The target is a GIY-YIG domain-containing protein from Desulfotomaculum copahuensis.

Target sequence: MSYIVWKPIAERPRAYVFLGCEKQKNEKRSIYLGATPERAAARLRKLIGINDEYFHLVTELYRGRPGRKPQKSDQEKVIRSLLRLKARYKDEYVQSILEKALSDLGNNVAL

Starting minibinder sequence: HGESKEDRRMARKMRRILKLAKNTAIDVLRNMPPEQLDDAQHDLLDLIGIAGESEPELVAGYMDELFAVYKQLKKEAAAAQ

The two are predicted to dock like this:
């Protein structure tokens, strides 16, 4: 069974994956994924592809990471993510949904 | 920093943004052509994760919700083919 471990290295957690039922006694090598869930998910996609195991491990990446204080830049990160989705997915209904989200974000959180 | 009140306001704001992101992700996925579902699911998990960096337990729950929608849509697409 594959699983995620966040290791506390240099006061910044770093994500590793253990593929398979690899909890053998200290001989097993983990694979480094990255220092953020986004980078770790992208590397995990390269390692095992997109499938149910991948999506479960991505959920573990976010569940296992300690939460942090909200930051002012967090809203802008969400806006940039929505804009990337708009650039990638051109379906008319998807575009409308994303535009509504961007509009709601500008109105609701500005208040 | 003497912004515990500011911290609480920011936390409430980010929880609203996270819920908005989750609802948006579900709506997007439901309107996605079947051949784009895998890429869309990946991108939408990233959106939820970015929106919820300060709320890991909520993120996990919302990602489970999105995954449930994804599995149903994949099942429906397979049945139609």
């Amino acid at each position: 069974m594959s699983y995620i471990v966040w290791k506390p290295i240099a006061e910044r957690p770093r994500a590793y994956v253990f593929l398979g039922c690899e909890k053998q006694k200290n001989e097993k090598r983990s694979i480094y994924l990255g220092a953020t869930p986004e980078r770790a998910a992208a590397r995990l996609r390269k390692l095992i592809g997109i499938n149910d195991e991948y999506f479960h491990l991505v959920t573990e990446l976010y569940r296992g990471r300690p939460g942090r204080k909200p930051q002012k830049s967090d809203q802008e990160k969400v806006i940039r993510s929505l804009l990337r989705l708009k650039a990638r997915y051109k379906d008319e209904y998807v575009q409308s949904i994303l535009e509504k989200a961007l509009s709601d974000l500008g109105n609701n959180v500005a208040l | 920093h003497g912004e515990s009140k500011e911290d609480r306001r920011m936390a409430r704001k980010m929880r609203r943004i996270l819920k908005l992101a989750k609802n948006t992700a579900i709506d997007v996925l439901r309107n996605m052509p079947p051949e784009q579902l895998d890429d869309a699911q990946h991108d939408l998990l990233d959106l939820i994760g970015i929106a919820g960096e300060s709320e890991p337990e909520l993120v996990a729950g919302y990602m489970d919700e999105l995954f449930a929608v994804y599995k149903q849509l994949k099942k429906e697409a397979a049945a139609a083919q």

Every structure and every effect on binding described here is predicted by computation rather than measured.

## Trial 1: Positions 39 and 70

Q: Each trial alters the template, the best binder so far, initially the starting sequence. What does D39→N + Y70→W do?

A: Affinity is expected to stay about the same, so the template stands. N39 replaces a salt bridge to target R45 with a hydrogen bond and keeps its backbone bond to target Y89. The ring at binder position 70 moves from target F55 to I50, exchanging one hydrophobic partner for another.

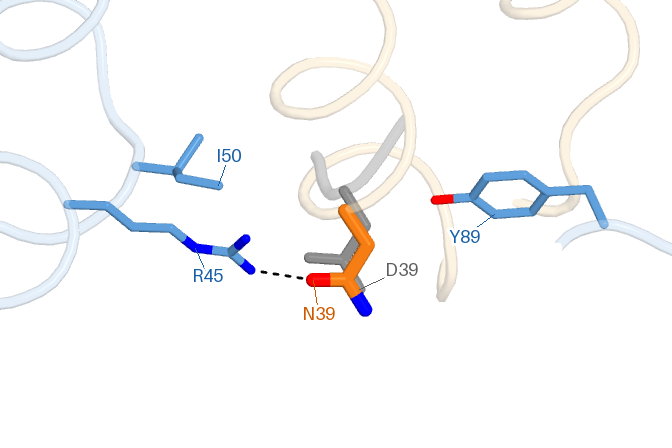
D39→N beside target R45, I50 and Y89, with the old side chain gray, the new one orange and target residues blue. These views use one predicted model apiece and draw its polar contacts as dashes; some don't hold up in repeat predictions, and the text doesn't count them.

## Trial 2: Across the three helices

Q: How does the binder fare with M14→Q + L45→A + F67→L?

A: No real change in affinity is expected, and the template is kept. Q14 lies against target D74, as methionine does. A45 loses leucine's contact with target F55 and V58, while L67 retains F55 but leaves D52 and H56. The contacts do not explain why these losses are tolerated.

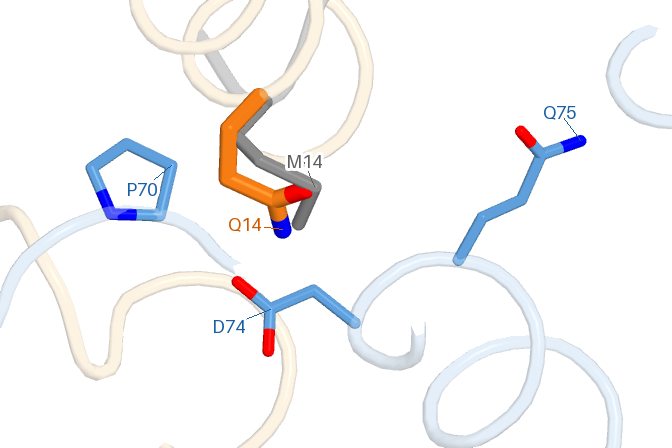
M14→Q near target P70, D74 and Q75.

## Trial 3: Positions 16 and 43

Q: What follows from R16→Q + D43→E?

A: Predicted affinity holds level, leaving the template unchanged. The longer E43 keeps the salt bridge to target R88 and contact with L85 and Y89, which may be why losing the hydrogen bond to Y89 is tolerated. Q16 only grazes target V109.

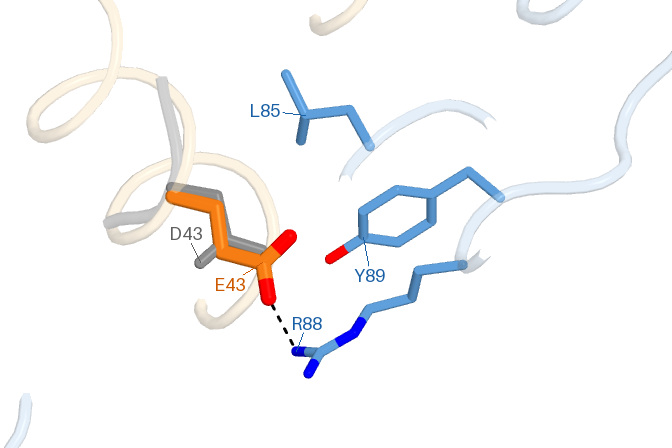
D43→E with target L85, R88 and Y89.

## Trial 4: An alanine and two rings

Q: Does V28→A + H42→F + F67→Y alter binding?

A: The set is expected to be neutral and is not adopted. F42 trades a hydrogen bond to target Y54 for packing against A41, A42, R45 and Y54, and Y67 hydrogen-bonds to target D52. A28 gives up most of valine's contact with target V94, I97 and L98, so gains and losses may cancel.

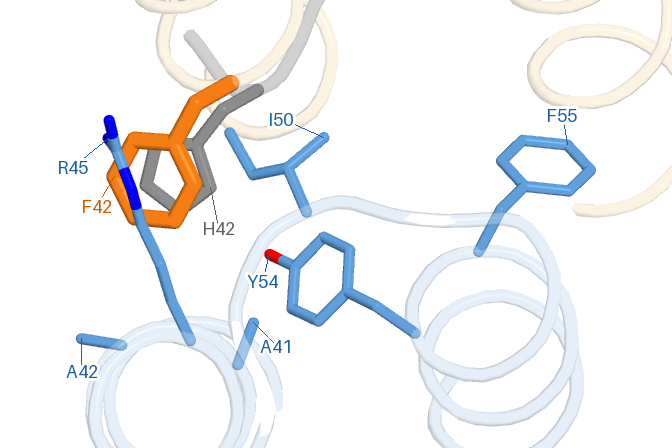
H42→F among target A41, A42, R45 and Y54.

## Trial 5: Helix 2 and the following loop

Q: What happens with L47→A + E53→H + P56→V?

A: Expected affinity is much as before, and the template stays. H53 removes an acid near target E38 and D74 and hydrogen-bonds to P66 and R68, but forfeits salt bridges to R68 and K77. A47 withdraws from target L82 and L85, and V56 only brushes the target. These losses could mask any relief of repulsion.

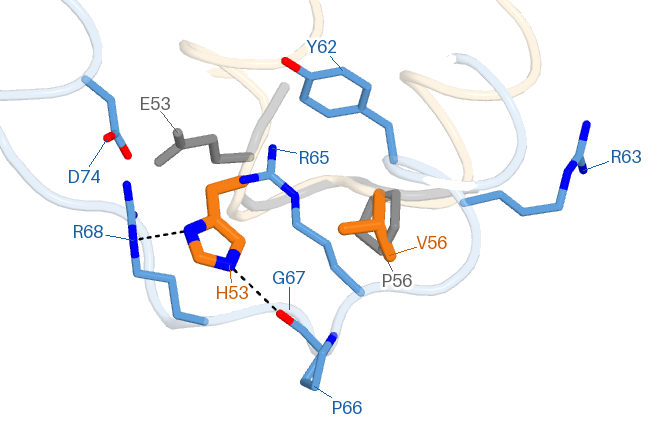
E53→H + P56→V near target R65, P66, G67 and R68.

## Trial 6: Positions 7, 28 and 67

Q: How does D7→E + V28→A + F67→K compare with the template?

A: It is predicted to bind about as well and is set aside. E7 preserves the salt bridge to target K69, while A28 again loosens its contacts. K67 leaves target D52 and H56 but still meets F55, plausibly through lysine's hydrocarbon stem.

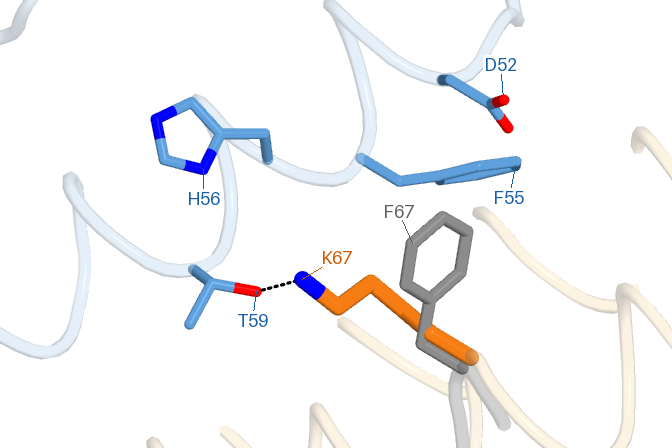
F67→K with target D52, F55, H56 and T59.

## Trial 7: An amide and a proline

Q: What is the effect of D38→N + S54→P?

A: Affinity is expected neither to rise nor to fall, so neither substitution is kept. P54 stays against target P70 and adds a backbone hydrogen bond with R68, suggesting that this binder loop accepts a rigid residue. N38 touches target I50 more lightly than aspartate does.

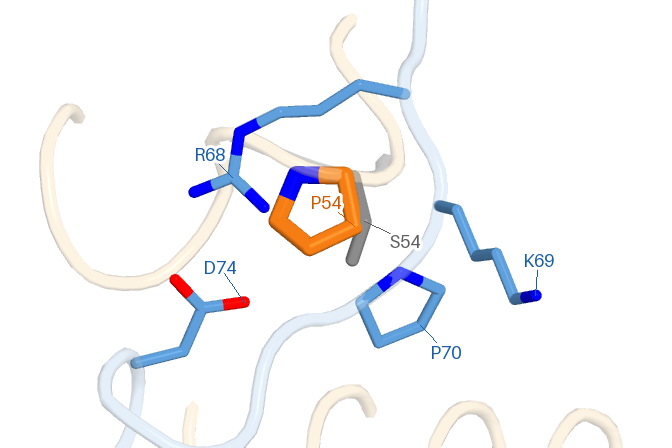
S54→P beside target R68, K69, P70 and D74.

## Trial 8: Larger side chains

Q: Where does V28→I + L47→Y + A60→D lead?

A: To similar predicted affinity and the same template. I28 and Y47 meet the same hydrophobic target residues as their smaller predecessors. D60 adds a salt bridge to target R63, but such pairs often yield little because both charges must shed water.

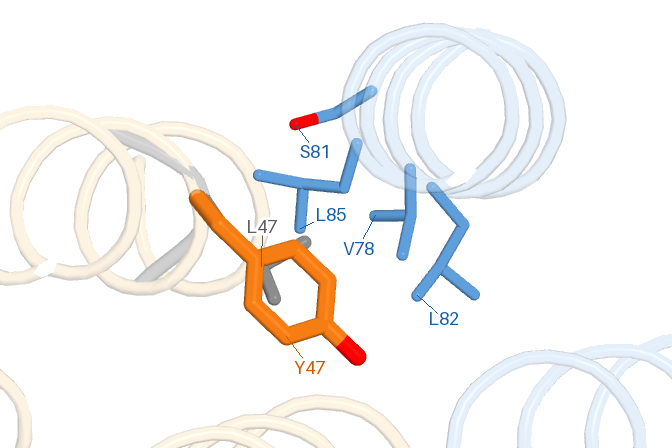
L47→Y among target V78, S81, L82 and L85.

## Trial 9: Positions 9 and 47

Q: What does R9→E + L47→V do?

A: The pair is expected to leave affinity about where it is and is dropped. Binder position 9 has no stable target contact with either charge. V47 keeps target L85 but loses L82. Alongside alanine and tyrosine, this suggests that position 47 tolerates a range of sizes.

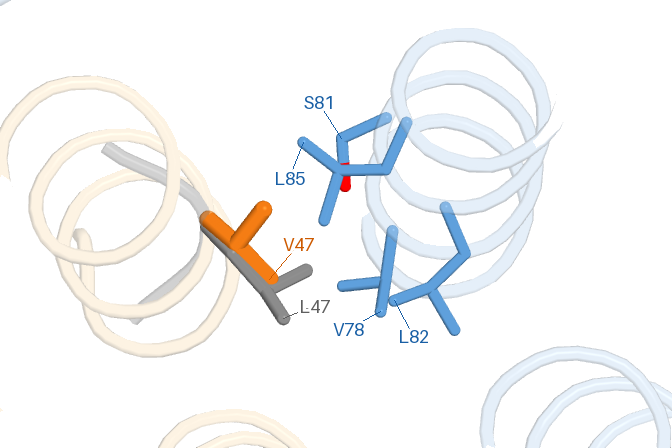
L47→V with target V78, S81, L82 and L85.

## Trial 10: Along helix 1

Q: Does R16→K + L20→V make a difference?

A: No appreciable one is predicted, and the template remains. K16 finds target L111, where arginine has no lasting partner. V20 keeps target L105 and exchanges D104 for A101, apparently an even trade.

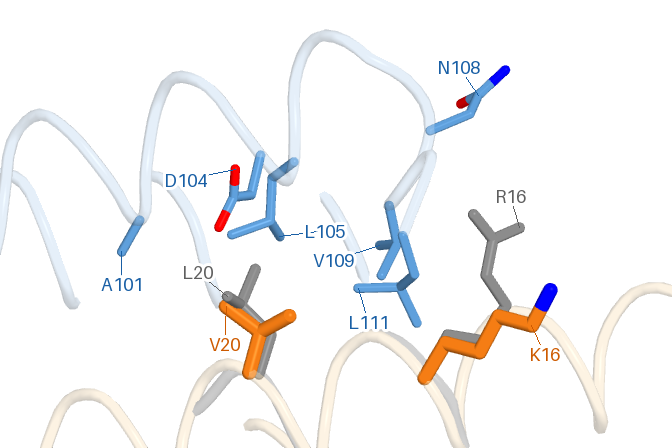
R16→K + L20→V near target A101, D104, L105 and L111.

## Trial 11: Positions 20, 41 and 63

Q: How does the binder respond to L20→E + Q41→L + M63→R?

A: Its expected affinity holds steady, and the set is discarded. E20 loses its packing and puts a negative charge near target D104, while L41 leaves target F55. R63 stays against target Y62 and hydrogen-bonds to the backbone of V58, and binder E57 gains a salt bridge to target R63. These additions may compensate.

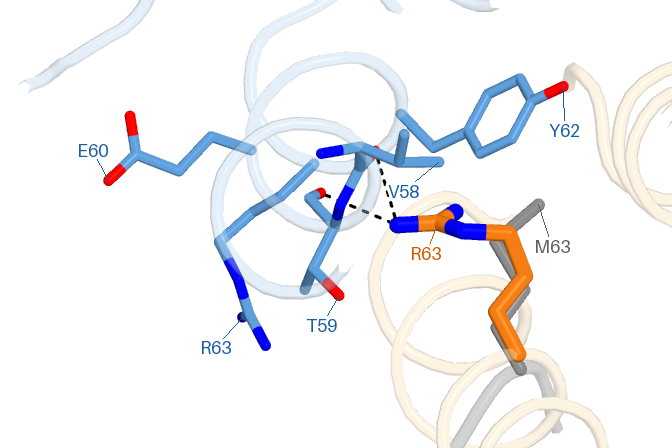
Binder M63→R beside target V58, T59, Y62 and R63.

## Trial 12: Positions 7, 53 and 60

Q: What comes of D7→E + E53→K + A60→S?

A: Predicted affinity is essentially unchanged, so the template stands. E7 still pairs with target K69, and S60 hydrogen-bonds to target R63. Binder E53 sits near the target's acidic E38 and D74, whereas K53 sits near its basic R65, R68 and K77. Reversing the charge seems to swap one repulsion for another.

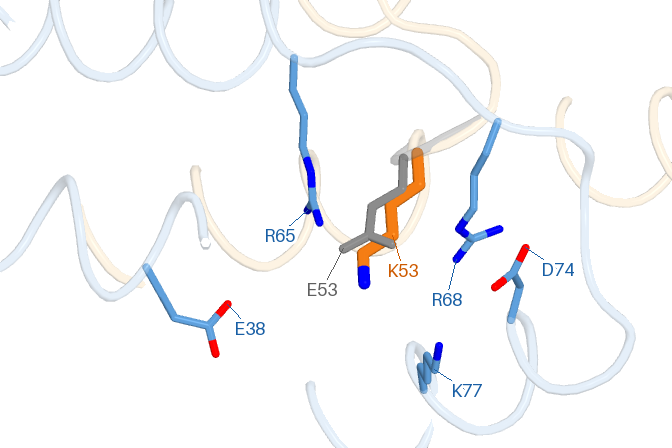
E53→K among target E38, R65, R68, D74 and K77.

## Trial 13: Positions 10, 11 and 36

Q: What about M10→L + A11→H + Q36→N?

A: Comparable affinity is expected, and nothing is carried forward. L10 adds target Q71 to its contacts with P70 and K72, H11 settles against target P70, and N36 keeps target Y89. The extra contact seems to contribute little.

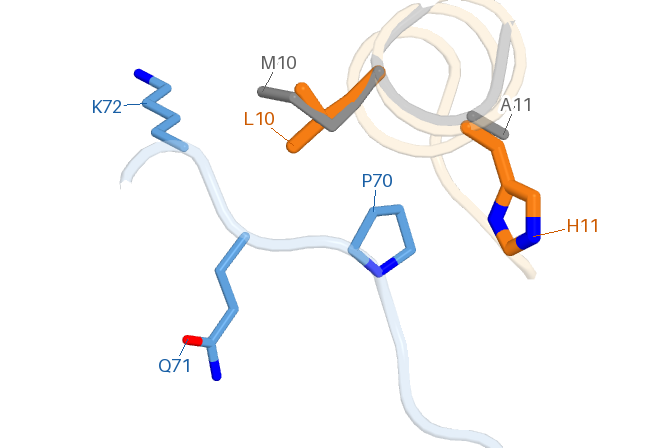
M10→L + A11→H with target P70, Q71 and K72.

## Trial 14: Positions 50 and 53

Q: How does I50→L + E53→I fare?

A: The pair is expected to enhance affinity and becomes the template. I53 gives up salt bridges to target R68 and K77 but rests against R65 and R68, with no charge to repel E38 or D74. A neutral, hydrophobic side chain plausibly suits this patch of mixed charges. L50 makes lighter contact with target K77 and V78 than isoleucine does, and also skims E38, S81 and R84. Neither substitution is tested alone, so the credit belongs to the pair.

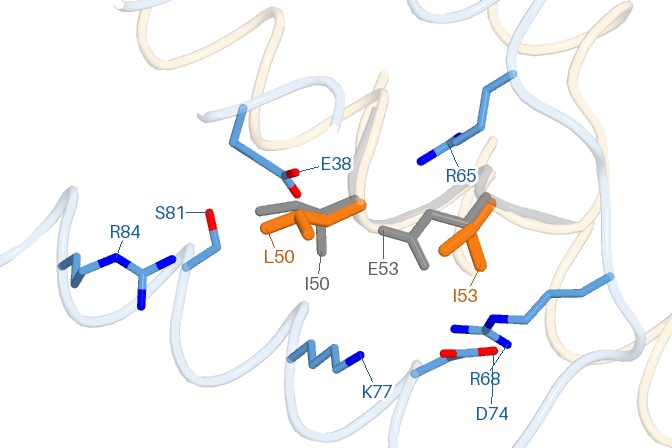
I50→L + E53→I near target E38, R65, R68, D74 and K77.

## Trial 15: Positions 27, 31 and 50

Q: On this template, what does D27→Q + N31→V + L50→R do?

A: Little change in affinity is expected, and the set is not retained. Q27 keeps target I97, and V31 adds target V94. R50 reaches target E38 but approaches the like charge of R84, which also gains a salt bridge with binder D46. The effects may balance.

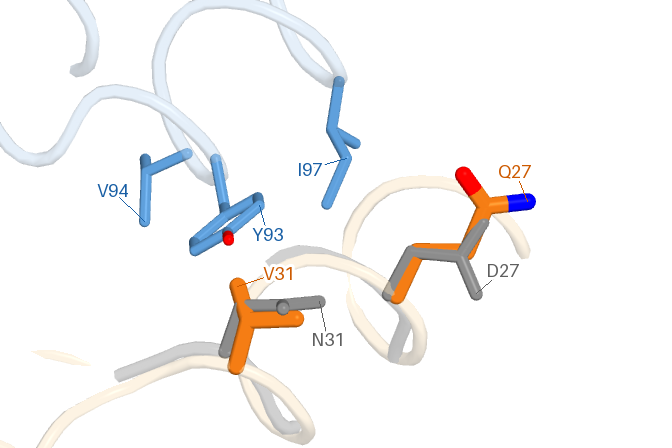
D27→Q + N31→V beside target Y93, V94 and I97.

## Trial 16: Positions 10 and 50

Q: What follows from M10→P + L50→F?

A: This pair is expected to reduce affinity, so the template stays. P10 still touches target P70, but nearby binder D7 loses its salt bridge to target K69. Proline lacks the backbone hydrogen that a helix uses for bonding and may distort helix 1. F50 places a bulky ring against the target's charged E38, which could also contribute.

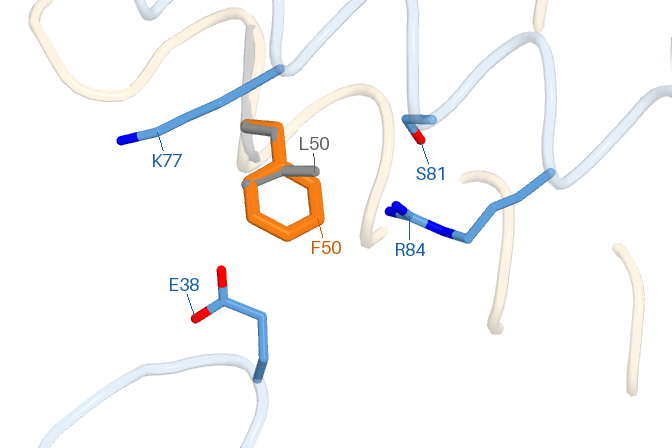
L50→F with target E38, K77, S81 and R84.

## Trial 17: Positions 38 and 45

Q: How does D38→W + L45→D affect binding?

A: A large reduction in affinity is expected, and the pair is rejected. W38 keeps target I50, but D45 abandons target F55 and V58 and merely grazes E38 and Y62. Binder helix 1 also loses contacts with target K69, P70 and Q75. Since alanine at 45 is tolerated in trial 2, a charge beside a hydrophobic patch is a likelier cause than lost packing alone, though the bulk of W38 may matter too.

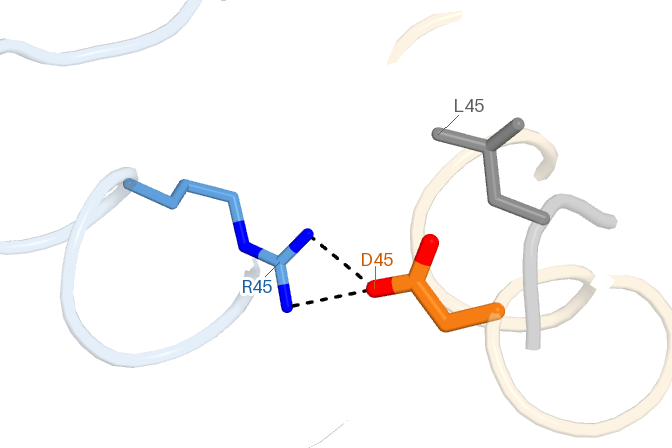
L45→D near target R45, with the old binder laid onto the new pose.

## Trial 18: Positions 7, 41 and 50

Q: What happens with D7→P + Q41→D + L50→N?

A: The set is expected to reduce affinity sharply and is not kept. The variant cannot be placed reliably on the target, so its contacts are unknown. In the template, D7 pairs with target K69, Q41 lies against target F55, and L50 lightly touches the surface around target K77. A proline in a helix, an acid beside an aromatic ring and lost hydrophobicity are all possible causes.

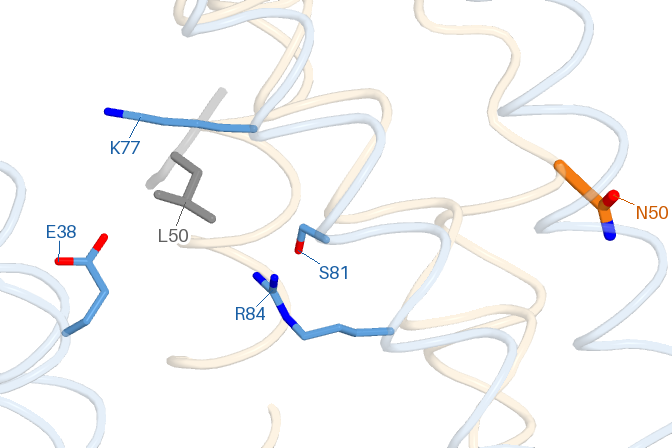
L50→N with target E38, K77, S81 and R84, the variant laid onto the template's pose.

## Trial 19: Positions 7, 41 and 46

Q: What is the effect of D7→E + Q41→L + D46→N?

A: Enhanced affinity is expected, and all three substitutions enter the template. D46 only brushes target E38 and Y62, whereas N46 sits against E38 and hydrogen-bonds to Y62, plausibly because an amide escapes the repulsion between acids. E7 keeps the salt bridge to target K69, and L41 leaves target F55 for a light touch on I50. Both appear in earlier neutral trials, which points toward N46 without isolating it.

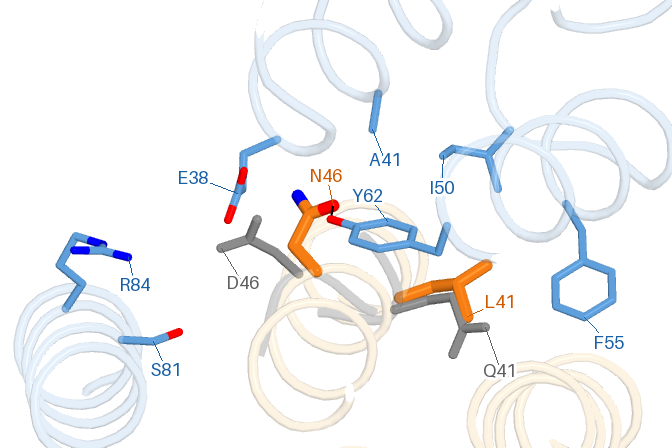
Q41→L + D46→N near target E38, I50, F55 and Y62.

## What the target wants

The best design combines D7→E + Q41→L + D46→N + I50→L + E53→I. Together these are expected to enhance affinity greatly over the start, and the interface is predicted with confidence.

Final sequence: HGESKEERRMARKMRRILKLAKNTAIDVLRNMPPEQLDDALHDLLNLIGLAGISEPELVAGYMDELFAVYKQLKKEAAAAQ

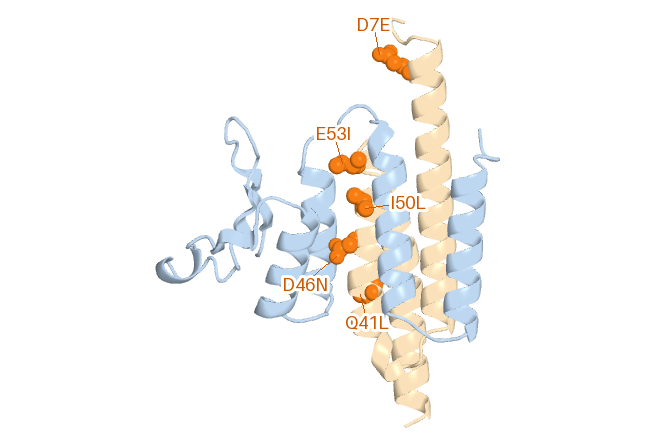
The final complex, with the target pale blue, the binder pale orange and side chains that differ from the start as orange spheres.

The predictions favor a largely hydrophobic binding face. On binder helix 1, I17, L20, T24 and V28 cover target V78, V94, I97, L98, A101 and L105, while M10 and M14 meet target P70. Binder L44 and L47 contact target L85 and L82, and binder L45, M63 and F67 gather around target F55. Several of these positions tolerate changes in size.

Polar contacts complete the modelled interface. Acids at binder positions 7, 39 and 43 pair with target K69, R45 and R88, although an amide also serves at 39. Binder K71 pairs with target D52, and binder K13 and H42 hydrogen-bond to target Q75 and Y54.

Where the target mixes charges, around E38, R68, D74 and K77, the predictions favor neutral binder residues: an amide at 46 and aliphatic side chains at 50 and 53. Both improving trials remove an acid near target E38, whereas added salt bridges bring no evident gain. The predictions argue against proline at 7 or 10, aspartate at 41 or 45, tryptophan at 38, and phenylalanine or asparagine at 50, though each is tested only alongside other substitutions.